# Changing a minibinder against a YdbC family protein

The target is a YdbC family protein from Siminovitchia.

Target sequence: MSENKNDAVTIIKHIAVLREGKNGWTQELNIVSWYGKEAKYDIRWWSKDKLDSGKGITLRHDEMLVLKNAIIDLPEHFQTMA

Starting binder: SSADFDLSDLVERLSEKLGGPVSPYHQAFLVLSAVRDPDGEITGEEIVERAASMSDEELRREIEELLRS

Predicted complex (target, then binder):
Amino acid sequence: MSENKNDAVTIIKHIAVLREGKNGWTQELNIVSWYGKEAKYDIRWWSKDKLDSGKGITLRHDEMLVLKNAIIDLPEHFQTMA
Amino acid sequence: SSADFDLSDLVERLSEKLGGPVSPYHQAFLVLSAVRDPDGEITGEEIVERAASMSDEELRREIEELLRS
């Protein structure tokens, strides 16, 4: 079994699975701490056992709020997804 | 950085390229482009360049397409 090559990352809270990929990988929205630092939102691919992490993007809380509000301004059928 | 992308970094780079503030639609596009990269090959420079080249209308359409994919 391989060790998690991103040992610096800790999932504080799982929020949602956004997509399913091959071999049990999932793209998830989580709250994570990098190197024990302040928790941030993170959207990233994870292996099934969560030991390996893939490509992703980290957002502050205020940046997530901006994203939420931008999505709300989309056409009506997308506005009901929240 | 420890993550592949950091939205704050992309926003700063985009703001420099635009010569001004980054809109919420720009920020949404940056996030969704990073998330919806099926080959995992897009770079921060490529995302920022694409964001800078689009009008608000184009950004809204791209965001909608990314949400559908």
């Amino acid at each position: 079994m391989s060790e998690n090559k991103n040992d610096a990352v800790t999932i504080i809270k799982h929020i949602a699975v956004l997509r399913e990929g091959k071999n049990g990988w999932t793209q998830e929205l989580n709250i994570v701490s990098w190197y024990g630092k302040e928790a941030k939102y993170d959207i990233r691919w994870w292996s099934k056992d969560k030991l390996d992490s893939g490509k992703g993007i980290t957002l502050r809380h205020d940046e997530m709020l901006v994203l939420k509000n931008a999505i709300i301004d989309l056409p009506e059928h997308f506005q009901t997804m929240a | 950085s420890s993550a592949d992308f950091d939205l704050s970094d992309l926003v700063e780079r985009l703001s420099e390229k635009l010569g001004g503030p980054v809109s919420p639609y720009h920020q949404a596009f940056l996030v969704l482009s990073a998330v919806r990269d099926p080959d995992g090959e897009i770079t921060g420079e490529e995302i920022v360049e694409r964001a800078a080249s689009m009008s608000d209308e184009e950004l809204r359409r791209e965001i909608e397409e990314l949400l559908r994919s």

All structures and outcomes here are computed predictions, with no binding measured.

## p.Leu7Ile and p.Arg60Lys

Do these changes give better affinity than the reference, the best binder so far (initially the starting one)? No, predicted affinity is poorer.

Binder Ile7 keeps leucine's packing against target Ile57, Leu59 and Glu63, and binder position 60 stays peripheral. Elsewhere, binder Ser8 loses its backbone hydrogen bond to target Glu63, and binder Pro24 leaves target Val66. Either change could be responsible.

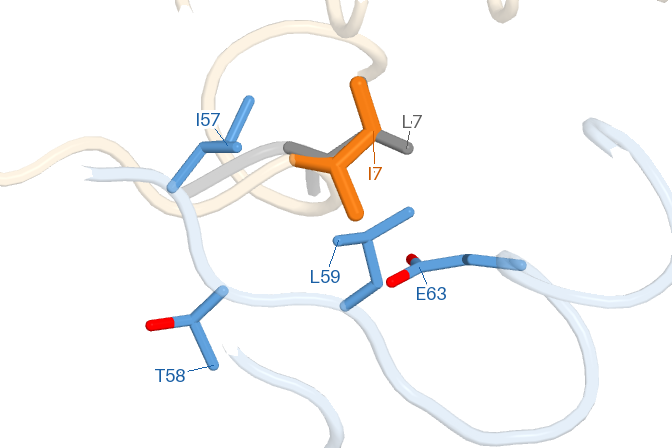
p.Leu7Ile beside target Ile57, Leu59 and Glu63, with the old side chain gray, the new orange and target residues blue. These views use one predicted model apiece and draw its polar contacts as dashes; the description keeps to bonds found in a majority of the models.

## p.Ser8Arg and p.Tyr25Phe

Does binding get worse or better with this pair? Worse, the prediction says.

Binder Arg8 gives up serine's side-chain hydrogen bonds to target Arg60 and Glu63, and its positive charge may repel that arginine. Binder position 25 also shifts from target Ala70 to Leu74.

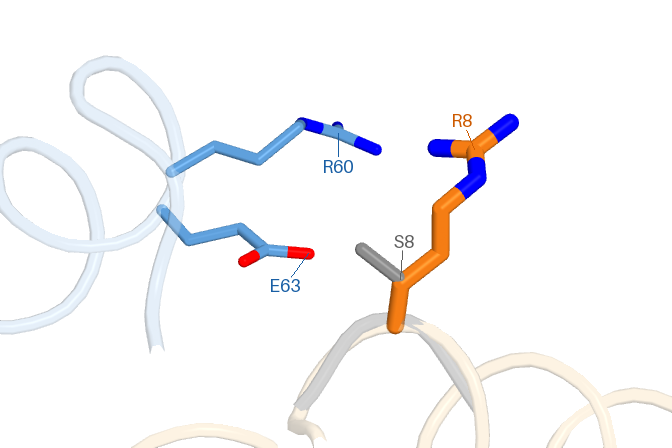
p.Ser8Arg beside target Arg60 and Glu63.

## p.Asp4His and p.Gln27Val

What verdict describes the predicted effect on binding? Improvement.

Binder His4 hydrogen-bonds to target Arg44, which aspartate only grazed. Binder Val27 keeps target Val66 and adds Leu67, plausibly suiting this nonpolar helix surface better than glutamine. Their separate contributions are unknown, and both enter the reference.

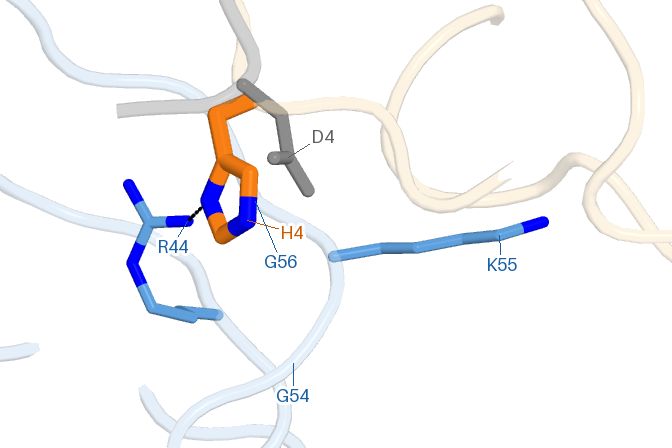
p.Asp4His beside target Arg44 and Gly54 to Gly56.

## p.Ala28Gly and p.Ala34His

Does this pair give better affinity than the reference? No, predicted affinity is far poorer.

Binder His34 reaches beyond target Ile57 to Lys55 and Gly56, but binder Phe5 loses its backbone bond to that glycine, and binder Ser8 loses its side-chain bonds. Histidine may crowd the paired strands, or glycine may destabilize the binder's second helix.

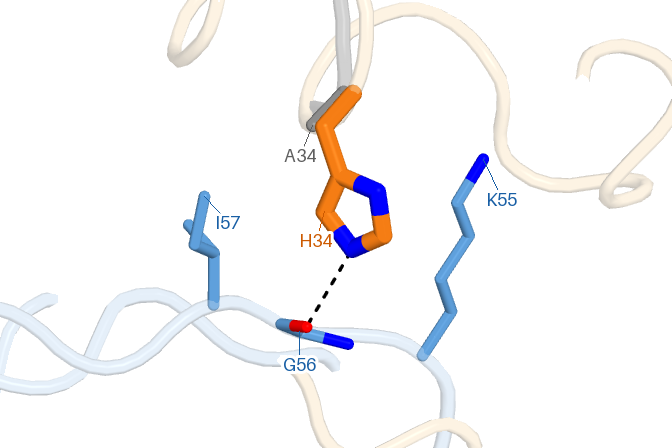
p.Ala34His beside target Lys55, Gly56 and Ile57.

## p.Phe5Leu and p.Pro24Tyr

Is binding worse or better with these changes? Much worse, as modelled.

Binder Leu5 still rests on target Ile57, and binder Tyr24 on target Val66 and Ala70. Binder Ser8 loses its side-chain bonds and binder Asp6 nears the similarly charged target Glu63, but the contacts hardly explain so large a drop.

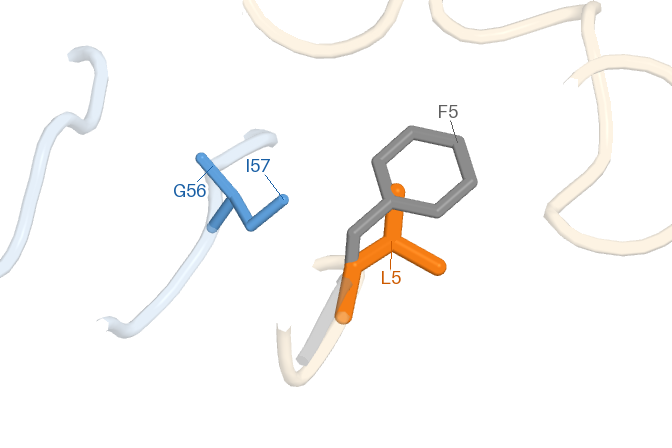
p.Phe5Leu beside target Gly56 and Ile57.

## p.Phe5Trp

What effect on binding is predicted? None.

Binder Trp5 preserves the backbone bonds to target Gly56 and Thr58 and the packing on Ile57, so a larger ring seems to fit. Binder Ser8 again loses its side-chain bonds, here without evident cost. The reference keeps Phe5.

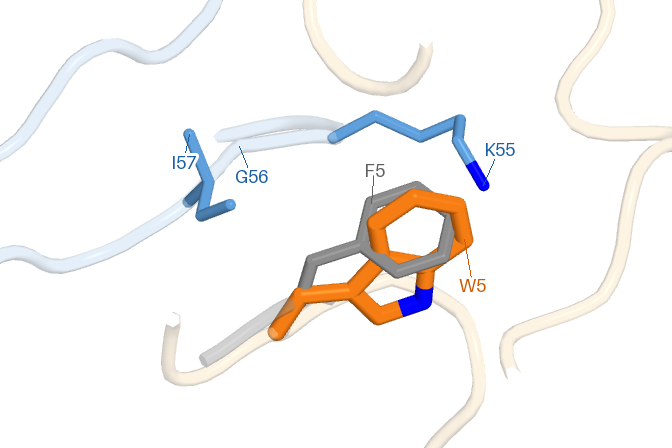
p.Phe5Trp beside target Lys55, Gly56 and Ile57.

## p.Ala3Tyr

Does this change give better affinity than the reference? Yes, predicted affinity is better.

Binder Tyr3 retains the backbone bond to target Gly56 and now lies against Lys55, whose long, positively tipped side chain probably suits an aromatic ring. Binder His4 and Phe5 also gain packing on target Trp34 and Lys55, respectively. Tyr3 joins the reference.

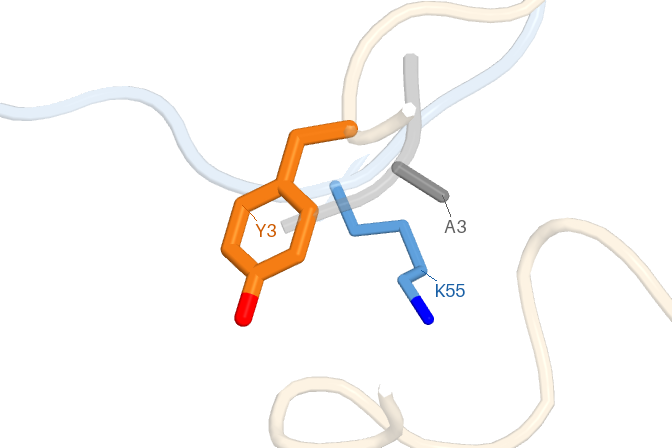
p.Ala3Tyr beside target Lys55.

## p.Glu64Arg and p.Ser69Ala

Does binding get worse or better here? Most likely neither, by the prediction.

Binder Arg64 trades packing on target Pro75 for glancing contact with Leu74 and Glu76, while binder Ala69 merely brushes target Arg19. Neither change is kept.

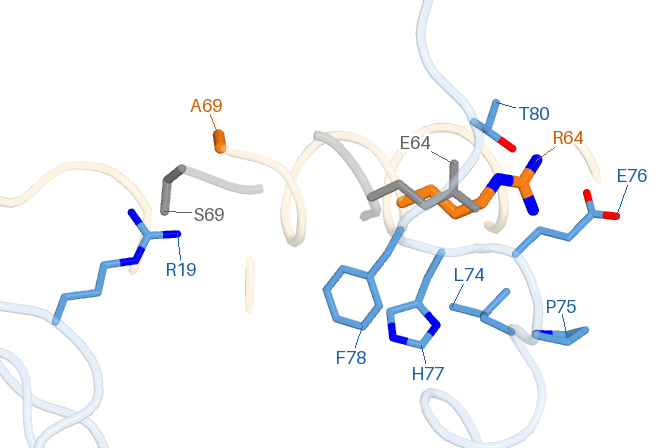
p.Glu64Arg and p.Ser69Ala with target residues including Arg19, Leu74, Pro75 and Glu76.

## p.Pro24Ser and p.Val27Trp

Which word sums up the predicted effect on binding? Decline, and a large one.

Binder Ser24 loses target Val66, while binder Trp27 exchanges target Leu67 for Glu63. Tryptophan may be too bulky for valine's place, and serine offers less nonpolar surface than proline.

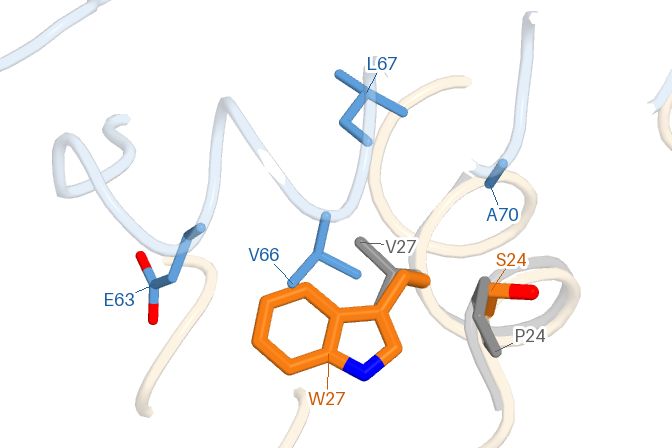
p.Val27Trp and p.Pro24Ser beside target Glu63, Val66, Leu67 and Ala70.

## p.Ser8Val

Does this change improve on the reference's affinity? No, computed affinity is far poorer.

Binder Val8 has no hydroxyl to offer target Arg60 and Glu63, and bonds to the latter only through its backbone. A small polar residue seems to suit this charged spot, though serine's bonds come and go between designs and may not be the whole explanation.

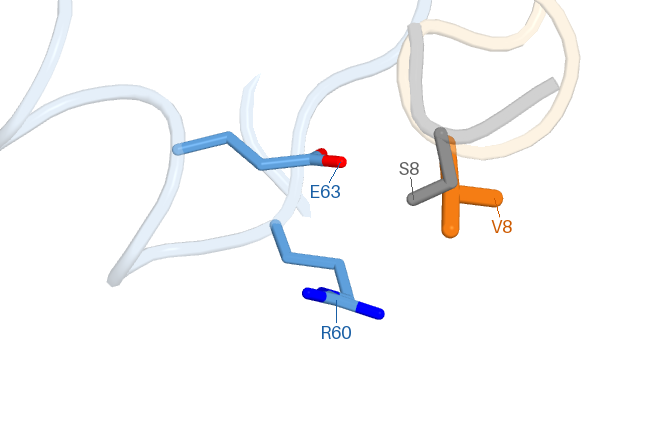
p.Ser8Val beside target Arg60 and Glu63.

## p.Ala28Trp

Is binding worse or better with this change? It is predicted to be worse.

Where alanine scarcely reached the target, binder Trp28 packs against target Leu67, Ala70, Ile71 and Leu74 and hydrogen-bonds to the Leu67 backbone. These gains do not explain the result; the ring may simply crowd the helices.

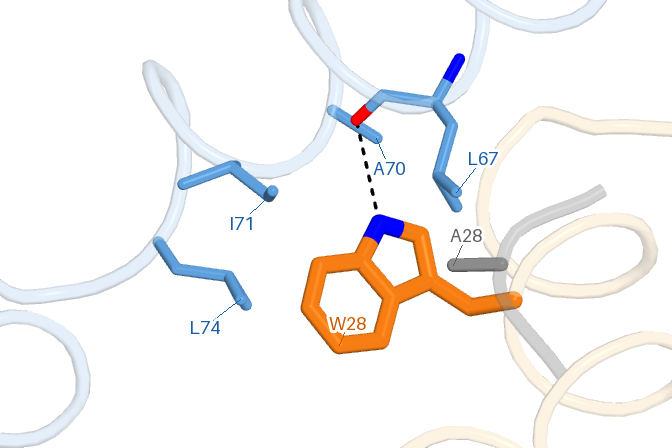
p.Ala28Trp beside target Leu67, Ala70, Ile71 and Leu74.

## p.His4Met and p.Asp37Trp

What is the expected consequence for binding? Decline.

Binder Met4 still touches target Trp34 but loses the hydrogen bond to Arg44. Binder Trp37 packs against target Lys55 in place of a backbone hydrogen bond. Either lost polar contact could matter.

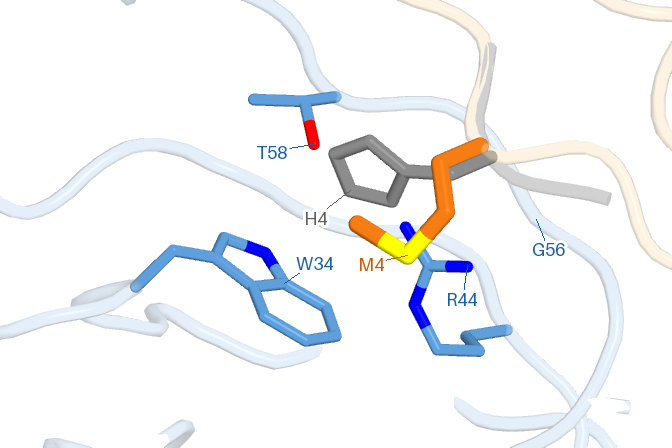
p.His4Met beside target Trp34 and Arg44.

## p.Ala34Val and p.Glu64Val

Do these changes give better affinity than the reference? Yes, modelled affinity is better.

Binder Val34 extends its packing from target Ile57 to Lys55 and Gly56, and binder Val64 meets target Phe78 instead of Pro75. Binder Asp37 also gains a salt bridge to target Lys55. Modest nonpolar bulk may help at either site, and both valines enter the reference.

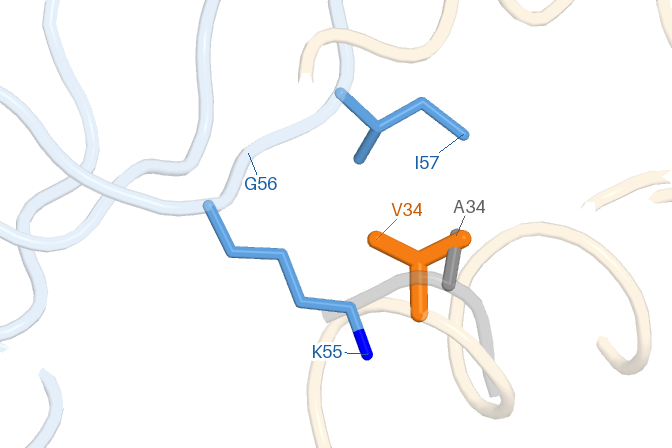
p.Ala34Val beside target Lys55, Gly56 and Ile57.

## p.Leu7Val and p.Val35Ile

Does this pair make binding worse or better? Neither, as far as the prediction shows.

Binder Val7 keeps leucine's partners, and binder Ile35 still contacts target Gln27 and Ile43. These similar aliphatic side chains appear tolerated together, but the reference stands.

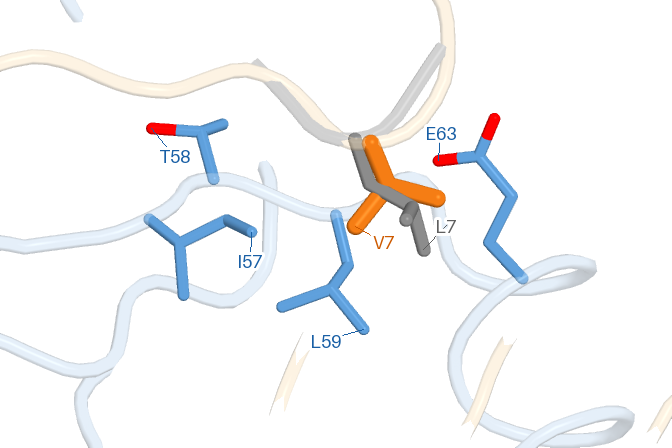
p.Leu7Val beside target Ile57, Leu59 and Glu63.

## p.Tyr3Gln

Which verdict describes the computed effect on binding? None.

Like tyrosine, binder Gln3 lies against target Lys55, and it adds a hydrogen bond to that residue's backbone. Reaching the lysine may therefore matter more than having a ring. Tyr3 stays.

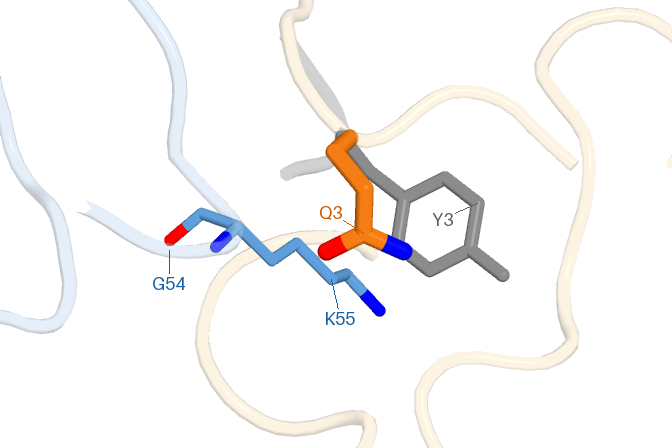
p.Tyr3Gln beside target Gly54 and Lys55.

## p.Ser2Asp and p.Glu41Ser

Does this pair give better affinity than the reference? No, predicted affinity is about equal.

Both binder positions lie in loops with at most faint target contact, before and after, which probably explains the indifference. Neither change is kept.

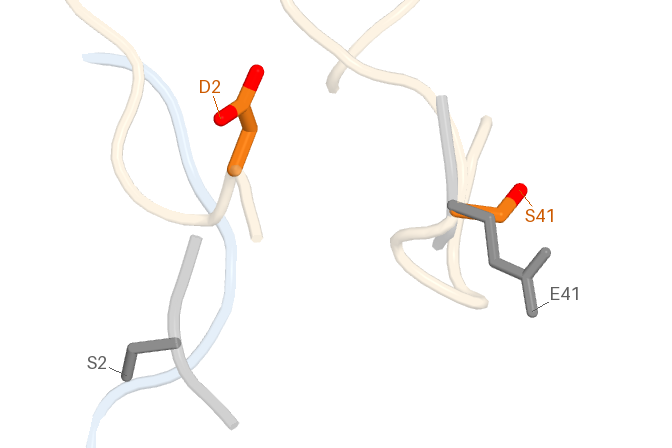
p.Ser2Asp and p.Glu41Ser, with the old binder overlaid on the new pose and no target residue near enough to draw.

## The final design

The best design carries p.Ala3Tyr, p.Asp4His, p.Gln27Val, p.Ala34Val and p.Glu64Val. It is predicted to bind far better than the starting binder, with a confidently modelled interface.

Final sequence: SSYHFDLSDLVERLSEKLGGPVSPYHVAFLVLSVVRDPDGEITGEEIVERAASMSDEELRREIVELLRS

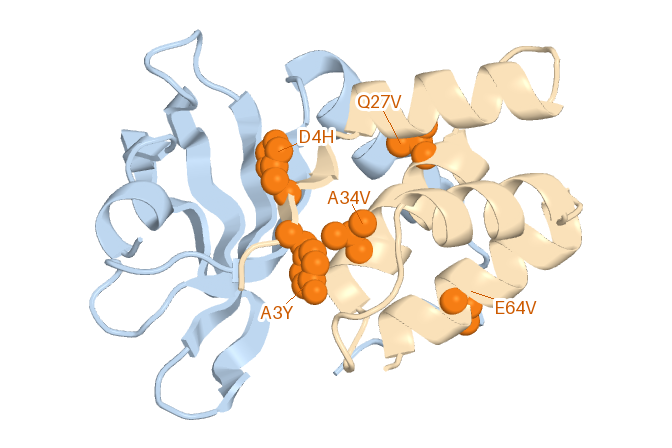
The final complex, with the target pale blue, the binder pale orange and side chains that differ from the start as orange spheres.

## What this target wants

The predictions favor a binder whose backbone at positions 3, 5 and 7 pairs with target Gly56 and Thr58. Along this stretch they favor tyrosine or glutamine at 3 against target Lys55, histidine at 4 near target Arg44, an aromatic at 5 and an aliphatic at 7 over target Ile57, and serine at 8 beside target Arg60 and Glu63.

On the binder's helices, they favor compact nonpolar residues: valine at 27 against target Val66 and Leu67, at 34 against target Lys55 to Ile57, and at 64 against target Phe78. These valines and His4 each arrived with another change, so individual credit is uncertain.

They disfavor valine at binder position 8 and tryptophan at 28 and, on evidence from paired changes only, arginine at 8, tryptophan at 27 and histidine at 34. Added contact alone does not ensure better predicted binding.